Substitutions in a nanobody against an FkbM methyltransferase domain

The surface covered by this nanobody is a patch of helices, strands and loops on the methyltransferase FkbM domain-containing protein of Salinisphaera hydrothermalis. It mixes nonpolar side chains with charged ones and exposed backbone. All structures and changes in binding described here are computed, not measured.

Target sequence: MQVGANDGVHFDNLFALVSNDKCRGLVVEPLEYYFEKLERHYAGFPNIQPIRCAIHESESTAVVYHIDPDSLDSFPPWFAGLGSFDREHLIRAGVAPEQIAAEQVDCMPLTRLIEDYRLPRVDLLQIDTEGYDAEIVKSIDFQQYPPRIIKYEQTHLSPADVQDTRRLLRDNGYRVLTQGNDCVALRLE

Starting nanobody sequence: QVQLQESGGGLVQPGGSLRLSCAASGRTSSHYRMGWFRQAPGKGREFVASILWNFGIEDYTDSVKGRFTISRDNAKNTMYLQMNNLKPEDTATYYCARNRSSSPYFREEDISHWGQGTQVTVSS

Backbone model:
């Protein structure tokens, strides 16, 4: 199952969990503006559950900074969905301070999502969080809920995070492959 | 607009059973939780049970586990609460509720739609 990967319907901060054993998927988007689009897209897919939250291991709420939707026409399309817990990330990306909006969002740890939504296992974990991907990979409970496939984007990761994340995955039994700007980690056993 | 209509309340003796129904009308989205809250006189409204509509994931407050069963019928757009082995402390007004689909939680502050309530009285 591929979640949020339609080029005509693209969700830049998409986080998805898929369990083939139950034919279920979760698609996670913290920002209301993008969540409403996600929800409409999946309205005809009862096995895909949209969830409005951010993945965070220690906070129950957080502020996500993003481009004010009223300013999106000033940016190339690939800036849509740019969001970060760090306001300076947007400024470094070229977003003017007056174009930045802040939204308080609910947060959930990755393991809690798996348990609360009763996924018996994780077959696919797809991460595209504009630079938070490494932290999400680090939060995986490889003993209890090892994903069979992990797909994440390395474009916005520091060189140290790229290497550390690849090492972590190899140490946990994954073969890591590059596919364009994406990394795909496959569990061998 | 979503509207919720409860039915099935009434007077019952301790140990008895009742089945509440909540018929929903309006929008066709199915990615929400529905459930039941109850309010006894002089007390706040408390969570009883919920179901995630499409996944069928049930949750219950501790005091009703094993006695109450929540279910739903997609074709009728109707949710049910089967209440067995009723006790005097179950006496309350029961409200059907549906959360804001943008919320992952089923707390009172997350509820976007309420029914008008149906009275359940358990007394000898």

Numbering is sequential along each chain rather than by an antibody scheme. At the start, the nanobody's CDR1 lies against the target's Tyr42 to Pro50 stretch. CDR2 reaches from target Arg24 and Pro46 to Tyr117 and Arg118, and CDR3 meets target Phe35, Glu39 and Asp106. All substitutions are in the nanobody, and each mutant is built on and compared with the best design so far, initially the starting sequence.

Mutant 1. Under Arg33Pro, predicted affinity for the target falls sharply. Arg33, in CDR1, only grazes target Asp116, yet the proline mutant cannot be placed reliably on the target. Proline removes a backbone NH and restricts the chain, so the cost may lie in the shape of CDR1. Arg33 stays.

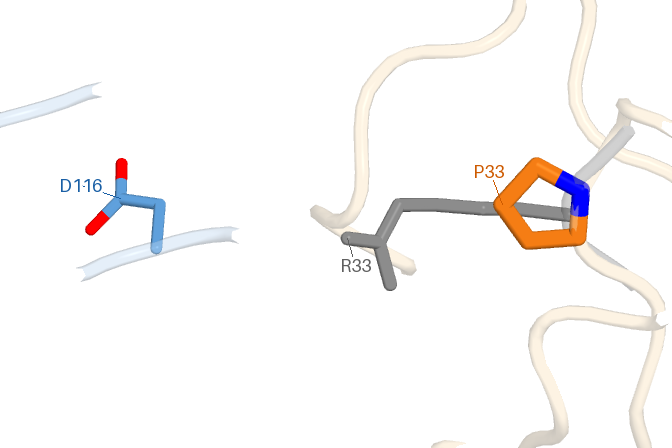
Arg33Pro near target Asp116, with the old side chain in gray, the new one in orange and target residues in blue. The close-ups each come from a single predicted structure, whose polar contacts are dashed; the text counts only contacts that most of the models share.

Mutant 2. The His31Glu variant is predicted to associate about as readily as the best design so far. In CDR1, His31 hydrogen-bonds to the backbone of target Tyr42, Phe45 and Ile48 and rests against Ala43, Gln49 and Pro50. Glutamate loses those bonds and sits near the target's similarly charged Glu39, but keeps the Pro50 contact and a main-chain hydrogen bond to Gln49. Nanobody Tyr105 also gains contact with target Met108. The histidine's own bonds thus appear dispensable, though the substitution is not adopted.

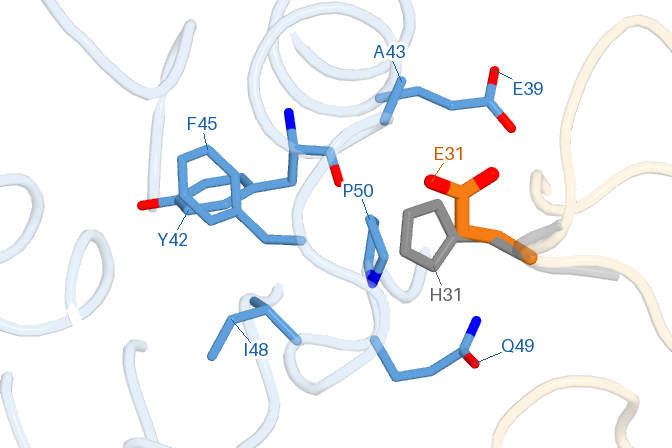
His31Glu with target Glu39, Tyr42, Phe45, Ile48, Gln49 and Pro50.

Mutant 3. Per the model, Ile57Trp probably lowers affinity a great deal. Ile57 of CDR2 lies against target Tyr117 and Arg118, whereas the tryptophan mutant has no dependable binding position. The indole may be too bulky for this spot, and isoleucine is retained.

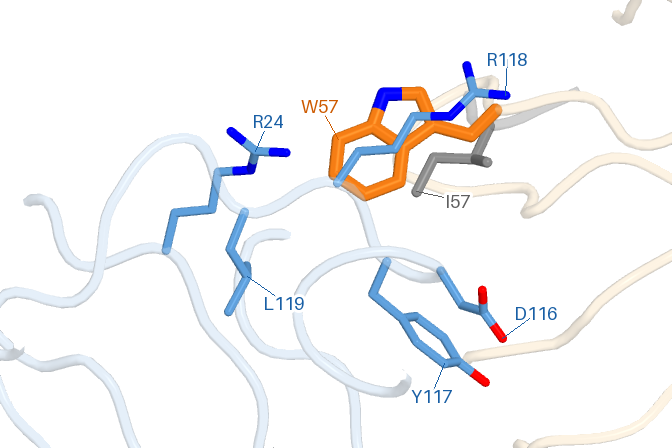
Ile57Trp with target Arg24 and Asp116 to Leu119.

Mutant 4. With Phe55Tyr, computed affinity drops steeply. Phe55 of CDR2 nestles among target Arg24, Leu26, Asn47 and Gln49, and adding a hydroxyl leaves the model unsure how the proteins meet. One possibility is that this polar group would be buried without a hydrogen-bonding partner. The substitution is discarded.

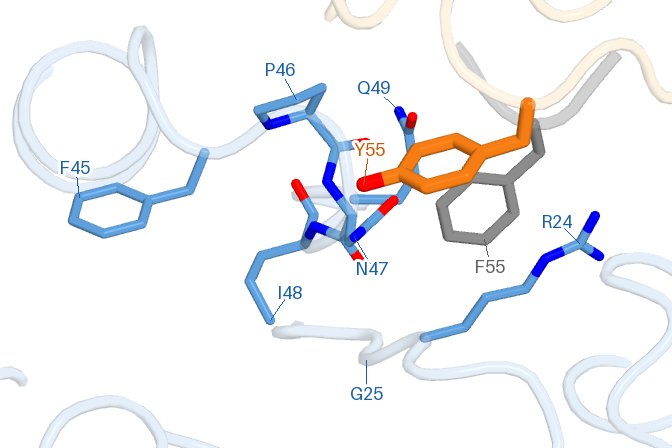
Phe55Tyr, overlaid on the earlier design's pose, with target Arg24, Gly25 and Phe45 to Gln49.

Mutant 5. The Leu52Glu/Asn54Ile/Phe55Gly/Ser102Phe variant is expected to associate far less readily than the best design so far. In CDR2, Leu52 normally contacts target Gln49 and Tyr117, Asn54 meets Pro46, and Phe55 supplies its ring, while Ser102 of CDR3 touches target Phe35. No trustworthy complex emerges for the mutant. Removing the ring and charging a nonpolar contact are plausible causes, but the substitutions cannot be separated, and none is kept.

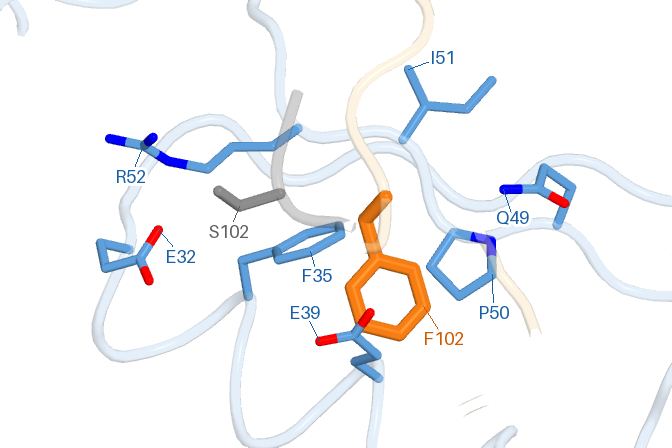
Ser102Phe, overlaid on the earlier design's pose, with target Phe35, Glu39, Pro50 and Arg52.

Mutant 6. In the model, Ser101His/Ser102Lys/Pro104Ala/Tyr105Glu probably weakens binding severely. Beforehand, these CDR3 positions provide a hydrogen bond from Ser101 to target Glu39 and contacts from Ser102 to Phe35 and Tyr105 to Asp106, with Pro104 skimming the surface around target Met108. Afterwards, the binding position is uncertain. Glutamate near the acidic Asp106 or a loop loosened by losing proline could contribute, but neither is tested alone. The set is dropped.

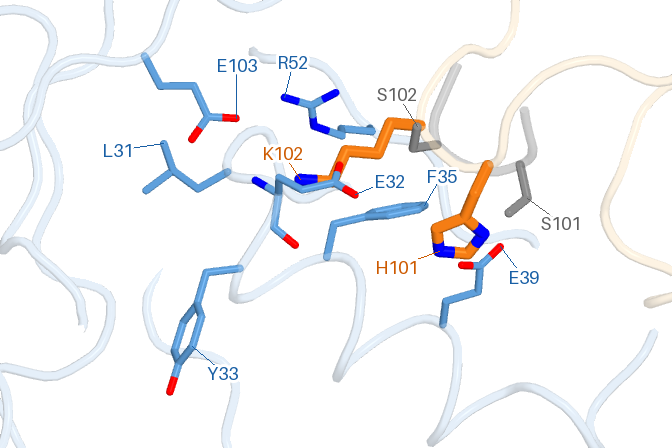
Ser101His and Ser102Lys, overlaid on the earlier design's pose, with target Glu32, Phe35, Glu39 and Arg52.

Mutant 7. Under Ser30Ala, predicted affinity goes up. Neither serine nor alanine at this CDR1 position touches the target consistently, so the contacts do not explain the gain. This mutant becomes the best design so far.

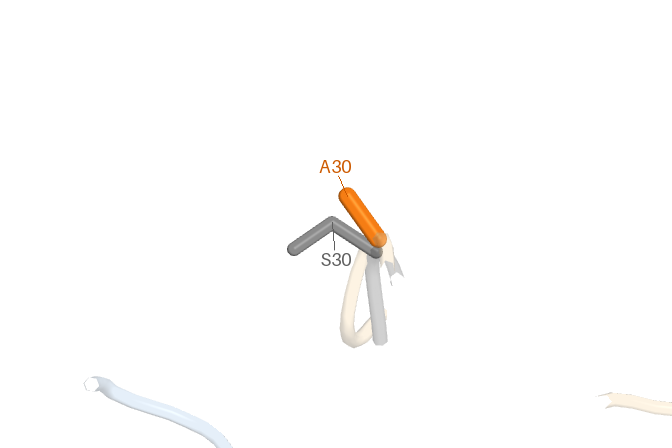
Ser30Ala, with no target residue close enough to be drawn.

Mutant 8. The Asn54Met variant is predicted to associate much less readily than the best design so far. Asn54 rests on target Pro46, and with methionine the model finds no convincing arrangement. Asparagine often supports tight turns, so the longer nonpolar side chain may disturb CDR2 itself. Asn54 stays.

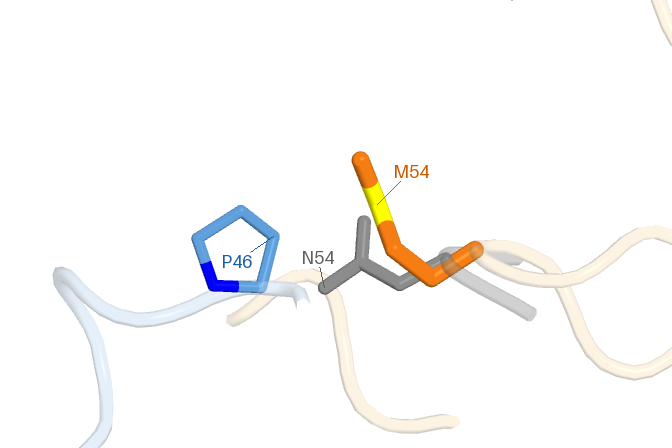
Asn54Met beside target Pro46.

Mutant 9. Per the model, Phe55Trp probably boosts affinity. Tryptophan keeps the phenylalanine's contacts with target Arg24, Leu26, Asn47 and Gln49, extends to Gly25, Tyr117 and Leu119, and hydrogen-bonds to the backbone of Pro46. Nanobody Pro104 also settles against target Cys53. The site evidently has room for a larger ring, so size alone is unlikely to explain the tyrosine result. The indole NH seems to find a partner where a hydroxyl may not. Trp55 is carried forward.

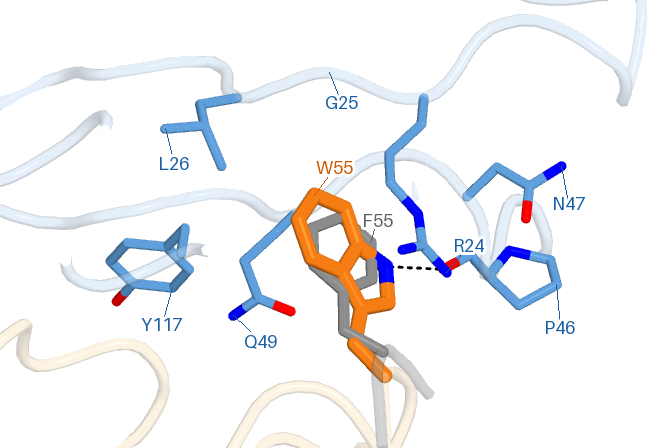
Phe55Trp with target Arg24, Gly25, Leu26, Pro46, Asn47, Gln49 and Tyr117.

Mutant 10. With His31Leu/Ile57Tyr/Ser102Tyr/Ser103Ala, computed affinity goes far down. Leu31 loses the histidine's hold on target Ala43, Ile48, Gln49 and Pro50, while position 103 remains peripheral. Tyr57 keeps the isoleucine's contacts and hydrogen-bonds to target Arg24. Tyr102 adds contacts with target Glu39 and Pro50, including a hydrogen bond to the former. However, nanobody Ser101 loses its own bond to Glu39, and Asn54 and Trp55 part from target Pro46 and Gly25, respectively. Detachment of position 31 may outweigh the additions, though no substitution is isolated. None is adopted.

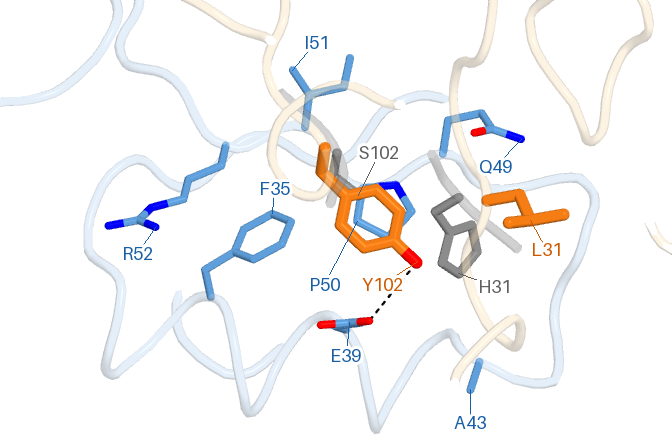
Ser102Tyr and His31Leu with target Phe35, Glu39, Ala43, Gln49, Pro50 and Arg52.

Mutant 11. The Glu58Thr variant is expected to associate about as readily as the best design so far. Glu58 of CDR2 hydrogen-bonds through its main chain to target Arg118, which threonine only brushes. That bond appears to matter little, and Glu58 remains.

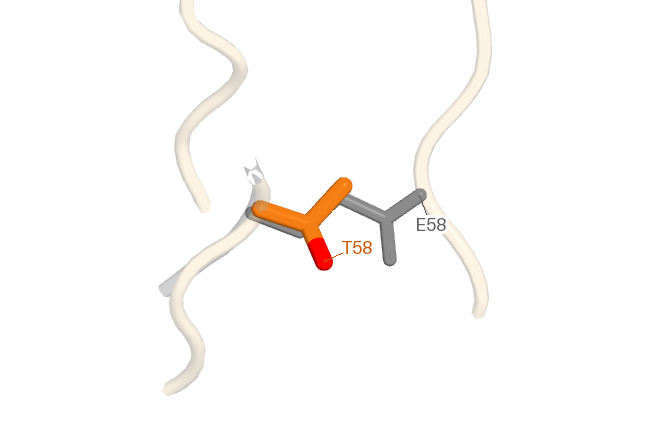
Glu58Thr, with no target residue near enough to be drawn.

Mutant 12. According to the model, Asp59Tyr probably leaves affinity about unchanged. Asp59 of CDR2 has no lasting contact with the target, whereas tyrosine reaches the backbone of target Asp116 with a hydrogen bond. Such a bond at the rim may merely replace one to water. The substitution is not kept.

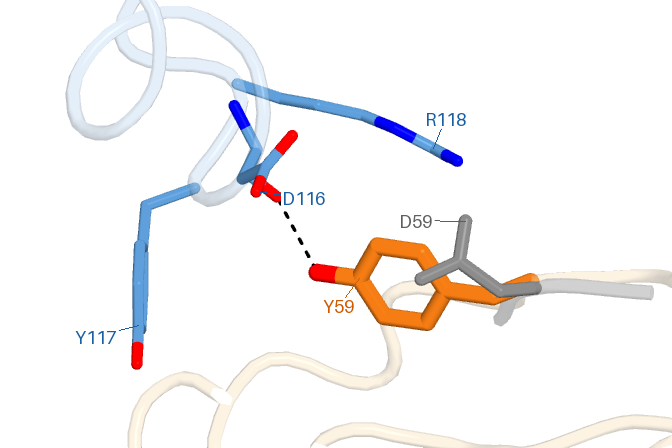
Asp59Tyr with target Asp116, Tyr117 and Arg118.

Mutant 13. Under Pro104Tyr, predicted affinity holds steady. Pro104 of CDR3 now sits against target Ile51, Cys53 and Met108. Tyrosine gives up Cys53 but reaches Leu113, Tyr117 and Asp116, hydrogen-bonding to the last. Meanwhile, nanobody Ser102 loses its backbone-to-backbone bond with target Arg52, and Tyr105 loses its hold on target Asp106 and Cys107. Gains and losses seem to cancel, and proline stays.

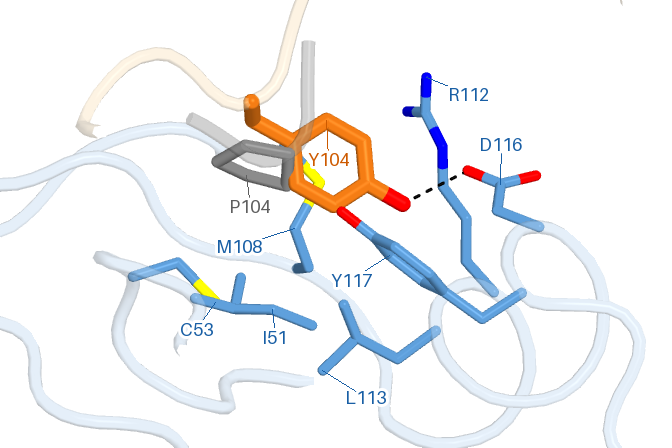
Pro104Tyr with target Ile51, Cys53, Met108, Leu113, Asp116 and Tyr117.

Mutant 14. The Arg107His variant is predicted to associate less readily than the best design so far. Arg107 of CDR3 forms a salt bridge with target Asp106, whereas the shorter, mostly neutral histidine makes no stable contact. Nanobody Ser102 also loses its bond to target Arg52, and Pro104 pulls away from Ile51 and Cys53, suggesting that arginine helps seat the loop. Arg107 is retained.

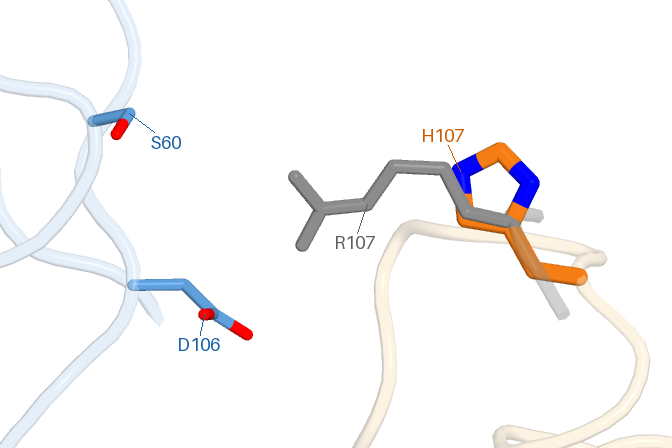
Arg107His with target Ser60 and Asp106.

Mutant 15. Per the model, Tyr105Val probably lowers affinity. Tyr105 of CDR3 lies across target Asp106 and Met108 and hydrogen-bonds to the backbone of Cys107. Valine only just reaches Met108, and nanobody Pro104 loses target Cys53. A short, branched side chain apparently replaces neither the ring nor its hydrogen bond, so tyrosine stays.

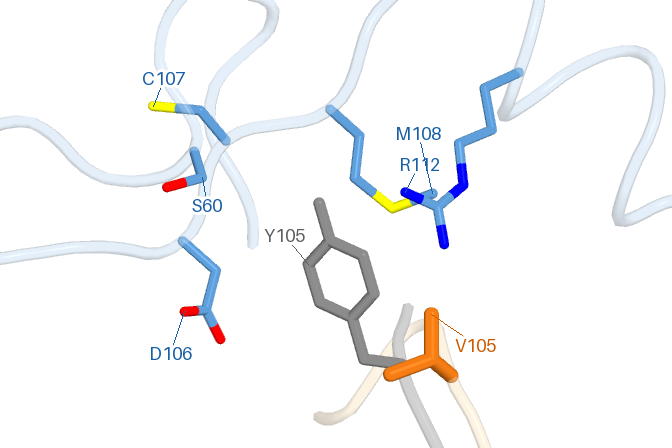
Tyr105Val with target Asp106, Cys107, Met108 and Arg112.

Mutant 16. With His31Lys/Arg33Lys/Ser101Glu/Asp110Asn, computed affinity stays about level. Lys31 donates hydrogen bonds to the backbone of target Tyr42, Phe45 and Ile48, while Lys33 loosens the arginine's contact with target Tyr117. In CDR3, Asn110 removes a negative charge near target Asp106. Glu101, though touching target Phe35, trades the bond to Glu39 for a place among the acidic Glu32, Glu36 and Glu39. Nanobody Leu52 gains contact with target Gln49, but the Arg107 salt bridge and the Trp55 contact with Gly25 disappear. These effects may offset one another, and the set is not adopted.

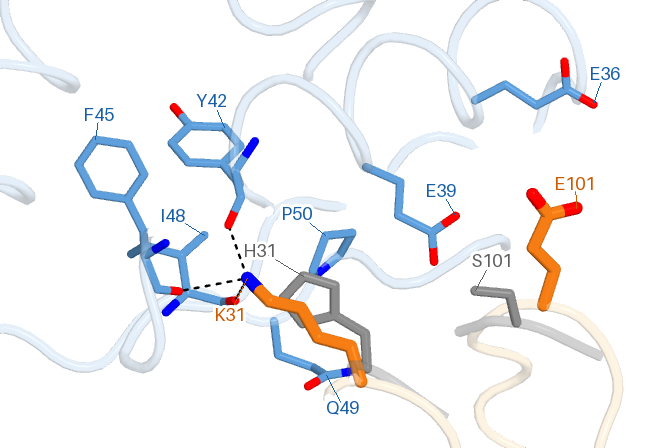
His31Lys and Ser101Glu with target Glu36, Glu39, Tyr42, Phe45, Ile48 and Gln49.

Mutant 17. The Arg33Lys/Ser102Leu/Asp110Asn/Ser112Gly variant is predicted to associate more readily than the best design so far. Leu102 keeps the serine's contact with target Phe35 and backbone bond to Arg52, and spreads onto Glu39 and Pro50. Lys33 again only brushes target Tyr117, Asn110 again removes a like charge, and CDR3 position 112 stays clear of the target. Nanobody Ser103 gains a hydrogen bond to target Asp106, Pro104 reaches Tyr117 and Leu52 meets Gln49, while Ser101 lets go of Glu39 and Trp55 of Gly25. The leucine's wider coverage is a plausible contributor, but it is never tested alone. All four substitutions are carried forward.

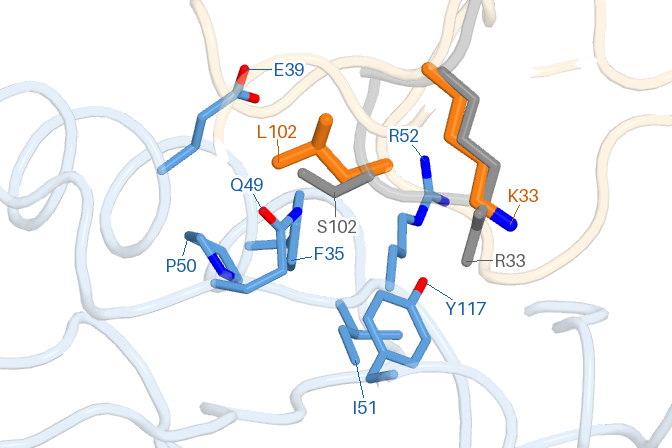
Ser102Leu and Arg33Lys with target Phe35, Glu39, Pro50, Arg52 and Tyr117.

The best design overall is mutant 17, which differs from the start by Ser30Ala/Arg33Lys/Phe55Trp/Ser102Leu/Asp110Asn/Ser112Gly. It is predicted to bind far better than the starting nanobody, with a confidently modelled interface.

Final sequence: QVQLQESGGGLVQPGGSLRLSCAASGRTSAHYKMGWFRQAPGKGREFVASILWNWGIEDYTDSVKGRFTISRDNAKNTMYLQMNNLKPEDTATYYCARNRSLSPYFREENIGHWGQGTQVTVSS

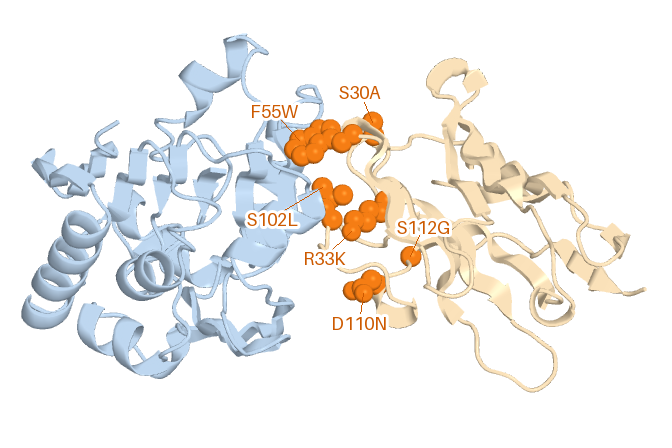
The whole final complex, with the target in pale blue, the nanobody in pale orange and side chains that differ from the start as orange spheres.

For this target, the predictions favor a CDR2 built around tryptophan at 55, covering target Leu26, Tyr117 and Leu119 and bonding to the Pro46 backbone. Beside it they favor keeping Asn54 and the moderately sized nonpolar Leu52 and Ile57. In CDR1, position 31 should stay engaged with target Gln49 and Pro50, as histidine, lysine and glutamate all do. Alanine is preferred at 30, for reasons the contacts do not reveal.

In CDR3, the predictions favor backbone pairing between position 102 and target Arg52, proline or tyrosine at 104 against target Ile51 and Met108, tyrosine at 105, and arginine over histidine at 107. Leu102 and a neutral residue at 110 suit the nearby Phe35 and Asp106 of the target, though they are supported only in combination. The predictions argue against proline at 33, methionine at 54, tyrosine at 55, tryptophan at 57 and valine at 105, and they show little return on an added hydrogen bond at the rim.